Mutating an antibody Fv against a helix-turn-helix protein

The target is a helix-turn-helix domain containing protein.

Target sequence: MKTQTSQNERILRHLRTAGSITWVEASDSYGVRSLTRRIRDLRDLGHQIIAETKAHKVTGQRYVRYHLVESPAQRAAA

Starting Fv, with heavy (HC) and light (LC) chains each numbered sequentially: VH: EVQLVQSGAEVKKPGESLKISCKGSGYTFTRHAIGWVRQMPGKGLEWMGVILPKPGLTRYSPSFQGQVTISADKSISTAYLQWSSLKASDTAMYYCARIGGFLNLGGRGEIEDVWGKGTTVTVSS VL: QSVLTQPPSASGTPGQRVTISCSGSSSNIGGRAVYWYQQLPGTAPKLFIYRNNERASGVPDRFSGSKSGTSASLAISGLRSEDEADYYCAAIERDSDLTVFGTGTKVTVL

Folding the sequences together gives this model.
Amino acid sequence: MKTQTSQNERILRHLRTAGSITWVEASDSYGVRSLTRRIRDLRDLGHQIIAETKAHKVTGQRYVRYHLVESPAQRAAA
Amino acid sequence: EVQLVQSGAEVKKPGESLKISCKGSGYTFTRHAIGWVRQMPGKGLEWMGVILPKPGLTRYSPSFQGQVTISADKSISTAYLQWSSLKASDTAMYYCARIGGFLNLGGRGEIEDVWGKGTTVTVSS
Amino acid sequence: QSVLTQPPSASGTPGQRVTISCSGSSSNIGGRAVYWYQQLPGTAPKLFIYRNNERASGVPDRFSGSKSGTSASLAISGLRSEDEADYYCAAIERDSDLTVFGTGTKVTVL
């Protein structure tokens, strides 16, 4: 299994479907341990992604939620 | 057909407020970000900022932070750009745009931007 | 503060090749994908090139893009009168995560 490329594909698919992702969601849903690196790879490919820094309501620990800004791609018409 | 329909041209005086609109149709509004671009007469394009209607997140380019407000009303699929106090230097064409994404990683995408036709704002004393 | 620098104009006769440069920095072009937009007079911009060298849907193959270091280039081979327009490069600026545009190049077909 190609770990880096297949992880990038899973994260992009999640972003297209859900609009955003956190490292916990990436770890729990896809076994991705390096979300920051995956987001960098997607940005290098040209995907527009905004980072939102948040604080956990209970622990106060800061975390980042990444939001896909671009529209989901669709097949261009005729 | 995916379309962004912008509100009509505006002629204003300095100090007046203004809110212009960009209505999306032919797609699920809440699943797509809307950006705003300024083009002053005879000048180039300037990215102003973006809104994600769900969850309501905005981001402004540094030179526009604090100068305008970007907002959206999901119930009518409309994004807004507004000024609390217009200046003559706000005279420009304003476009809204829905930035197309890639179909897949590294491959040829069916990427398609959608742009409004623009709203001309003239601010003169 | 980030601005991608383009020559203000370029020109050619029908059939010639015209090249437009775009100069940026390590925080934009150097690390991120480059886009090119065409703006015909009186119209909204249209995406022509994405991911440095990929053509958007419906864009003729005489348009090509390239990137080297912190600079990018758009080439128009076989120049036609309908190519007379303003052309803007763009890239995502690392510090803002938002797009910055180039200064624009007016292409004139002589």

All structures and binding effects described here come from computation, with nothing measured.

1. The first variant changes LC threonine 99 to asparagine, where the threonine only grazes target Gln48. Affinity is expected to stay about the same, so the starting design remains the incumbent. Asparagine brushes Gln48 just as lightly, suggesting that either small polar residue suits this peripheral spot.

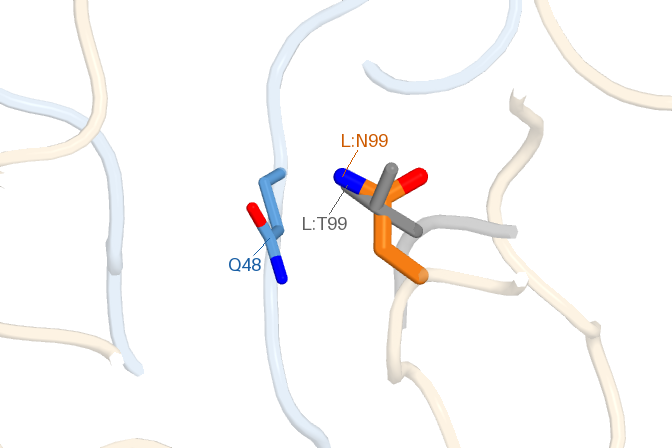
LC threonine 99 to asparagine near target Gln48, with the old side chain gray, the new one orange and target residues blue. Each close-up shows one of several predicted models, with close polar atoms joined by dashes; the text follows the consensus of the predictions, so the two can differ.

2. HC isoleucine 99 to proline comes with LC serine 96 to threonine. The isoleucine, in CDR-H3, hydrogen-bonds through its backbone to target Ser71, while the serine has no lasting contact. The pair is expected to enhance affinity and becomes the incumbent. Proline keeps the Ser71 bonds, threonine stays clear, and HC Leu103 gains target Pro72, although contacts from HC His32 and LC Arg51 lapse. Proline may stiffen the loop usefully, but neither mutation is tested alone.

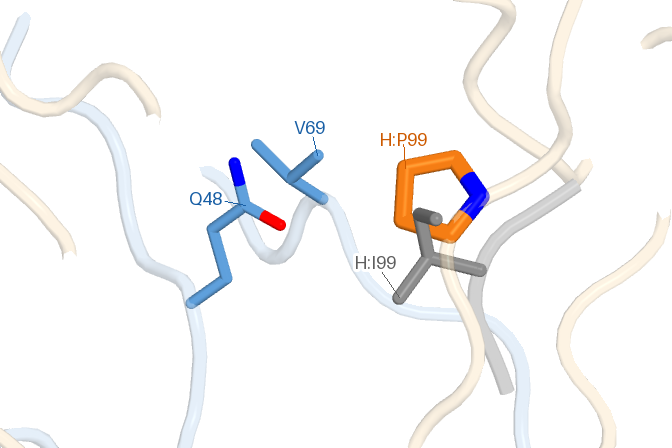
HC isoleucine 99 to proline, with target Gln48 and Val69.

3. Next are HC phenylalanine 102 to leucine and LC aspartate 97 to phenylalanine. The HC phenylalanine rests against target Gly46 and His47. The aspartate forms a salt bridge with target Arg43, touches Ile50 and hydrogen-bonds to the Ala51 backbone. This variant is computed to be strongly unfavorable, and no reliable complex emerges. Losing the salt bridge is a plausible cause, though the smaller residue at HC 102 could also contribute.

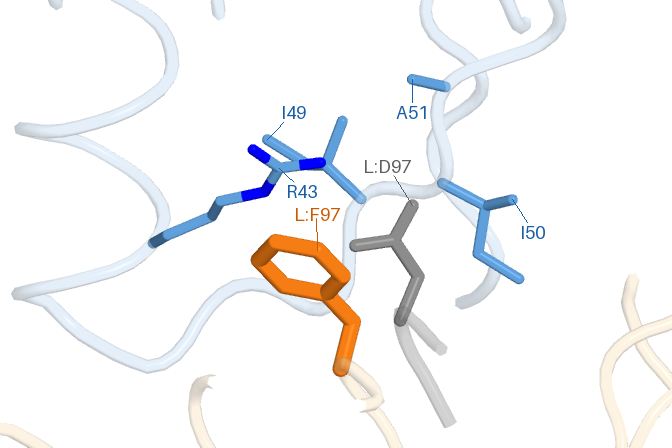
LC aspartate 97 to phenylalanine, with target Arg43, Ile49, Ile50 and Ala51.

4. HC alanine 33 to valine alters a CDR-H1 residue lying against target Val69. The mutation is expected to reduce affinity sharply. The binder can no longer be placed with confidence, so the new contacts are unknown. Probably the space fits a methyl group but not a branched side chain.

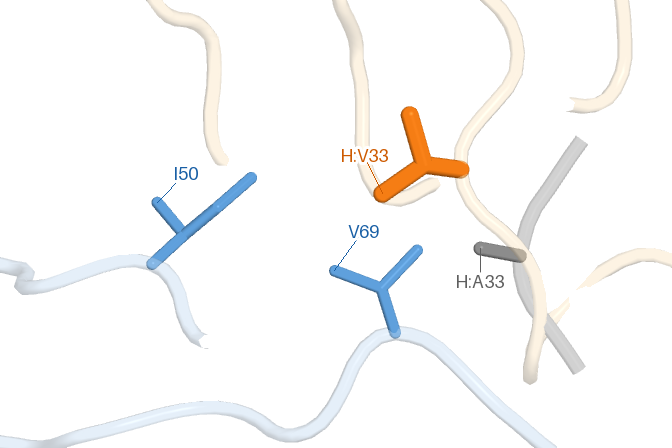
HC alanine 33 to valine, with target Ile50 and Val69.

5. This variant combines HC isoleucine 111 to valine with LC arginine 32 to glutamate. The isoleucine skims target Ala73, and the arginine lies against target Arg43 despite their shared charge. The combination is computed to be highly unfavorable, leaving no trustworthy binding mode. Glutamate ought to complement Arg43, so simple charge pairing does not explain this, and either mutation could be responsible.

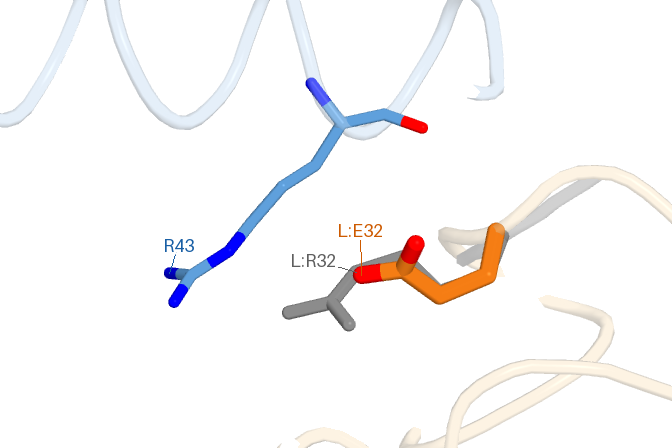
LC arginine 32 to glutamate, with target Arg43.

6. HC arginine 98 to serine is paired with LC isoleucine 92 to leucine. The original residues touch target Ser71 and Gln48, respectively. Together the mutations are expected to reduce affinity. Leucine retains Gln48, while the new serine meets target Pro72, as do HC Val2 and Tyr27. HC His32 and Gly101 lose their hydrogen bonds to Ser71, hinting that this target segment has shifted.

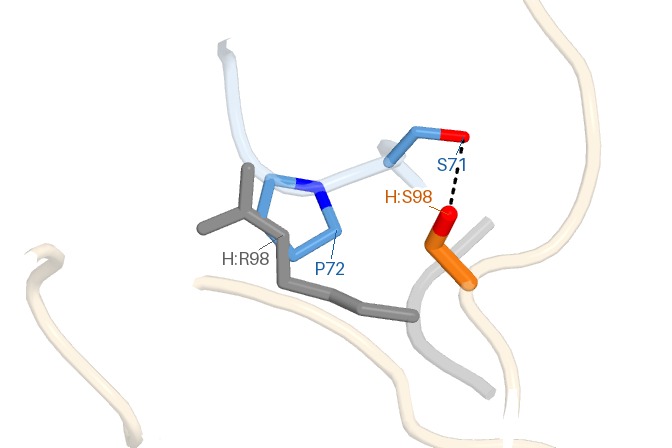
HC arginine 98 to serine, with target Ser71 and Pro72.

7. HC glycine 101 to lysine adds a long side chain where the backbone hydrogen-bonds to that of target Ser71. The result is computed to be unfavorable. Lysine touches target Glu70, Ser71 and Ala73, but the backbone bond disappears, HC Arg31 releases target Arg16, and HC Leu103 leaves Pro72. The added bulk may disturb how the loop sits.

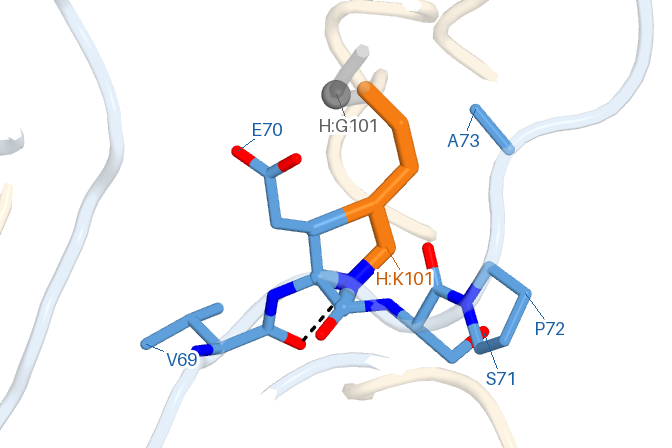
HC glycine 101 to lysine, with target Val69 through Ala73.

8. Here HC asparagine 104 to aspartate accompanies LC aspartate 97 to glycine. The asparagine lightly contacts target Leu12, Arg16 and His47, and the LC aspartate engages Arg43, Ile50 and Ala51. The changes are expected to reduce affinity greatly, and no dependable complex is found. As in variant 3, the carboxylate facing Arg43 is gone. That makes it the likely culprit, although both variants carry a second mutation.

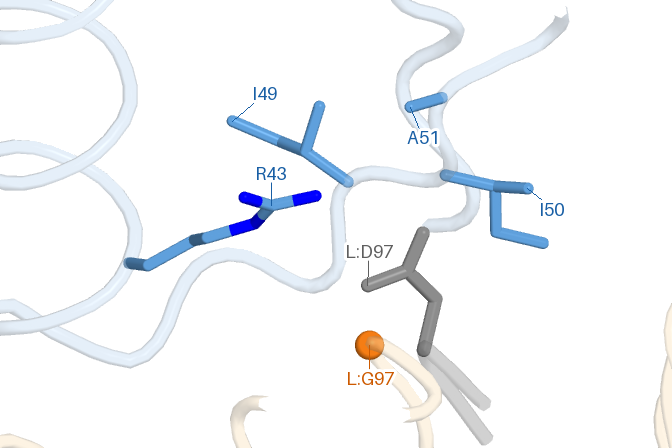
LC aspartate 97 to glycine, with target Arg43, Ile49, Ile50 and Ala51.

9. HC arginine 59 to lysine is tried alongside HC glycine 101 to lysine. The arginine lies against target Ile50, and the glycine has its backbone bond to Ser71. This pairing is computed to be unfavorable. HC Lys59 preserves the Ile50 contact, while HC Lys101 meets target Glu70 and the like-charged Arg16. Hydrogen bonds from HC Arg31 and His32 are lost. Since Lys101 is unfavorable alone, it may account for the outcome.

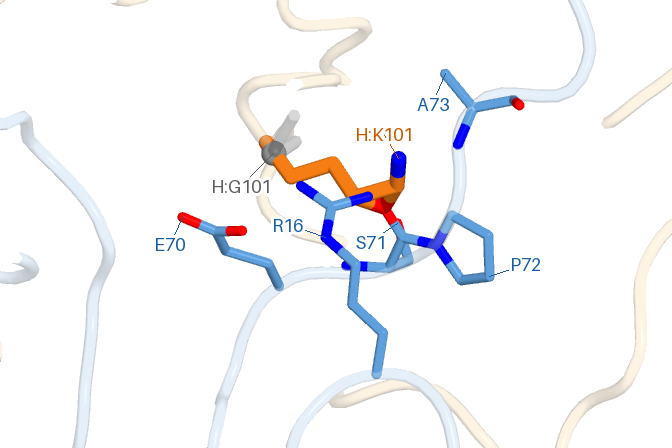
HC glycine 101 to lysine, with target Arg16 and Glu70 through Ala73.

10. HC arginine 98 to leucine is a single mutation of a residue touching target Ser71. It is expected to reduce affinity. Like the earlier serine, leucine contacts target Pro72 instead, and HC His32 and Gly101 again lose their Ser71 bonds. Both a small polar and a hydrophobic replacement give this pattern, suggesting that arginine helps position the segment.

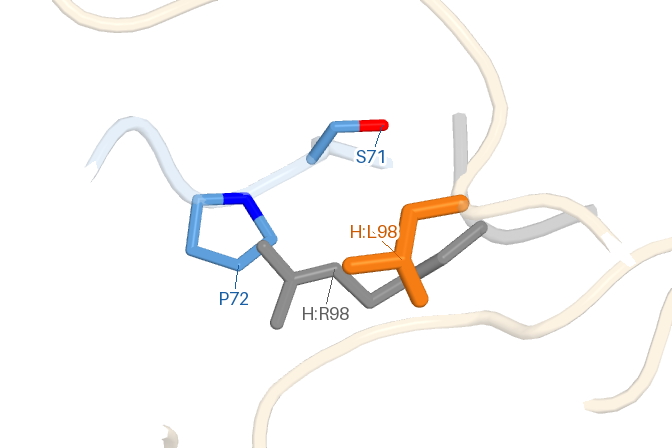
HC arginine 98 to leucine, with target Ser71 and Pro72.

11. HC glycine 101 to asparagine puts a modest polar side chain at the backbone link to target Ser71. The mutation is computed to be unfavorable. Yet asparagine keeps that link, adds a hydrogen bond to the Ser71 backbone and touches Glu70 and Pro72. A broken link therefore cannot explain every result here. All the replacements separate HC Leu103 from target Pro72, so the loop may need glycine's size or flexibility.

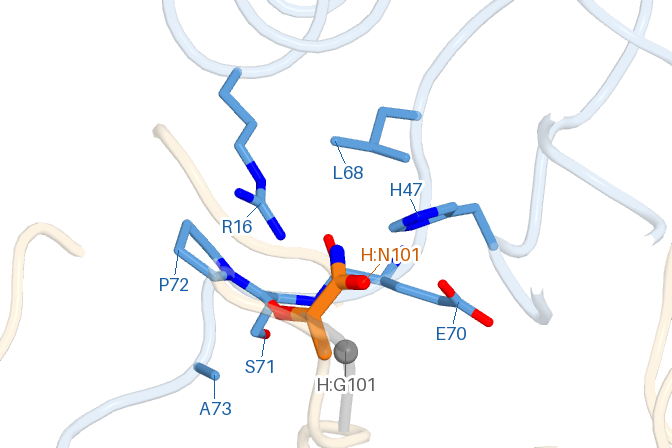
HC glycine 101 to asparagine, with target Arg16, His47, Leu68 and Glu70 through Ala73.

12. HC lysine 54 to arginine and LC alanine 56 to proline change CDR-H2 and CDR-L2 residues that have no consistent target contact. The variant is expected to enhance affinity and takes over as incumbent. Arginine just reaches target Thr17 and Ala18, proline stays out of contact, and LC Arg51 leaves target Leu45. These small differences neither explain the gain nor show which mutation supplies it.

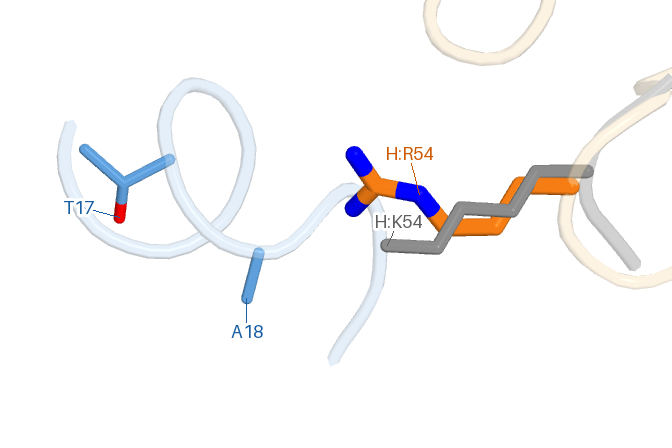
HC lysine 54 to arginine, with target Thr17 and Ala18.

13. HC phenylalanine 102 to lysine replaces an aromatic residue whose backbone, in this incumbent, hydrogen-bonds to target Glu70. The substitution is computed to be unfavorable. Lysine only brushes target Arg16 and Ala73, the Glu70 bond goes, and HC Leu103 and Glu112 lose Pro72 and Ala73, respectively. A flexible cation near Arg16 is probably a poor substitute for the ring.

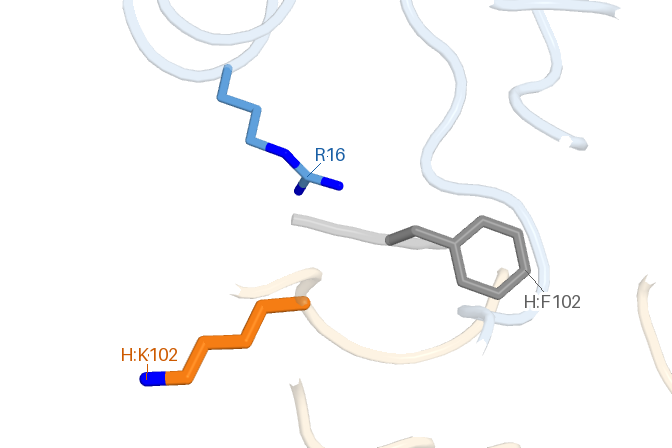
HC phenylalanine 102 to lysine, with target Arg16 and the old binder overlaid on the new pose.

14. HC glutamate 110 to valine removes a CDR-H3 charge lying against target Ala73. It is expected to enhance affinity, and the variant becomes the incumbent. Valine itself makes no persistent contact, but HC His32 gains target Pro72 and HC Leu52 gains Val69. Backbone-to-backbone bonding with Ser71 passes from HC Pro99 and Gly101 to Gly100, while HC Arg98 leaves Ser71. The benefit seems indirect, perhaps from the loop resettling.

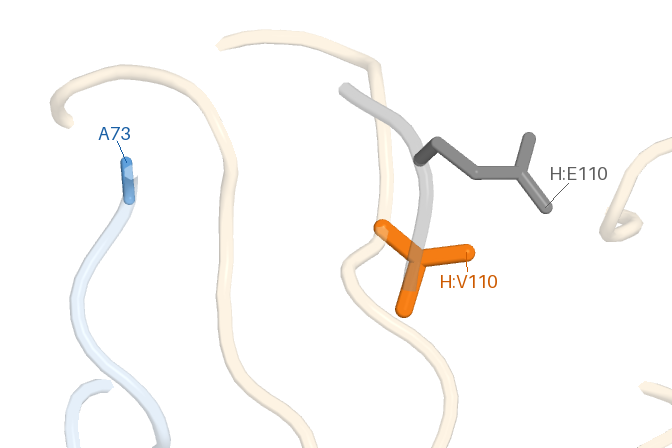
HC glutamate 110 to valine, with target Ala73.

15. HC asparagine 104 to aspartate is combined with HC glutamate 112 to glycine. The asparagine grazes target Arg16 and His47, and the glutamate now has no stable contact. The pair is expected to reduce affinity. Aspartate hydrogen-bonds to Arg16 through its backbone, with no salt bridge, and glycine makes no contact. LC Arg51 regains target Leu45, but HC Ile111 loses Ser71. Glycine might loosen the loop, though the two effects cannot be separated.

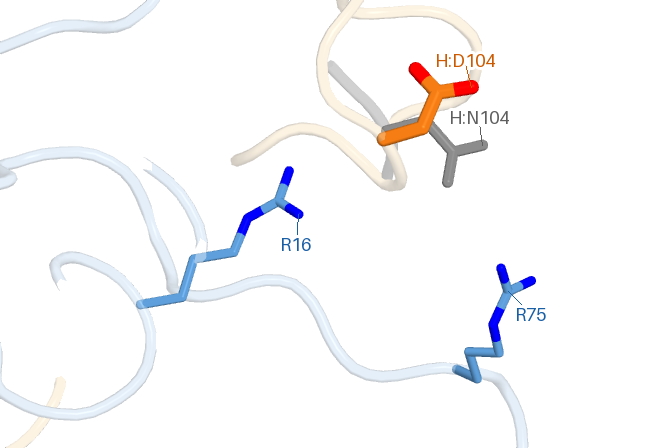
HC asparagine 104 to aspartate, with target Arg16 and Arg75.

Variant 14 is the best overall. It carries HC Arg54, Pro99 and Val110 with LC Pro56 and Thr96, and is computed to be far more favorable than the start, although confidence in its interface is only moderate.

Final sequences: VH: EVQLVQSGAEVKKPGESLKISCKGSGYTFTRHAIGWVRQMPGKGLEWMGVILPRPGLTRYSPSFQGQVTISADKSISTAYLQWSSLKASDTAMYYCARPGGFLNLGGRGVIEDVWGKGTTVTVSS VL: QSVLTQPPSASGTPGQRVTISCSGSSSNIGGRAVYWYQQLPGTAPKLFIYRNNERPSGVPDRFSGSKSGTSASLAISGLRSEDEADYYCAAIERDTDLTVFGTGTKVTVL

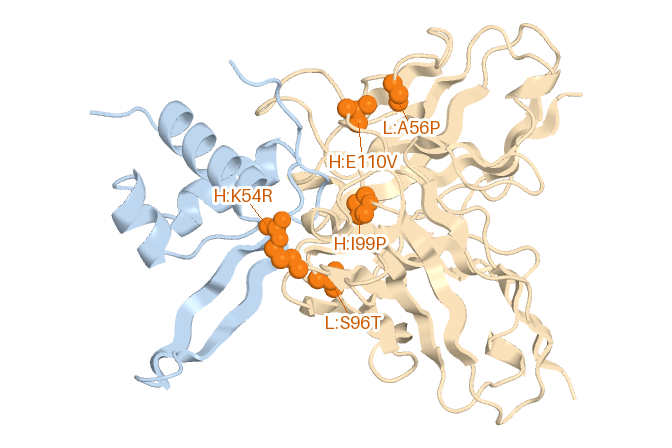
The final complex, with the target pale blue, the binder pale orange and the mutated side chains as orange spheres.

The predictions favor a close fit around target Val69 to Ala73. That means a small alanine at HC 33, histidine at HC 32 bonding to Ser71, and a CDR-H3 backbone that also bonds to Ser71. Keep arginine at HC 98 and glycine at HC 101, and prefer valine to glutamate at HC 110.

Elsewhere, the models favor an acidic LC 97 facing target Arg43 and an aromatic HC 102 against Gly46 and His47. Nonpolar contacts come from HC Leu105 on the target helices near Leu12 and Leu45, and from HC Leu52, Pro55 and Leu57 around target His67, although these positions are never varied.

The predictions argue against extra bulk at HC 33 or 101, lysine at HC 102, and removing the carboxylate at LC 97, the last inferred only from paired mutations. Added contacts alone do not ensure a predicted gain here: the favorable variants all involve residues that touch the target lightly or through their backbone.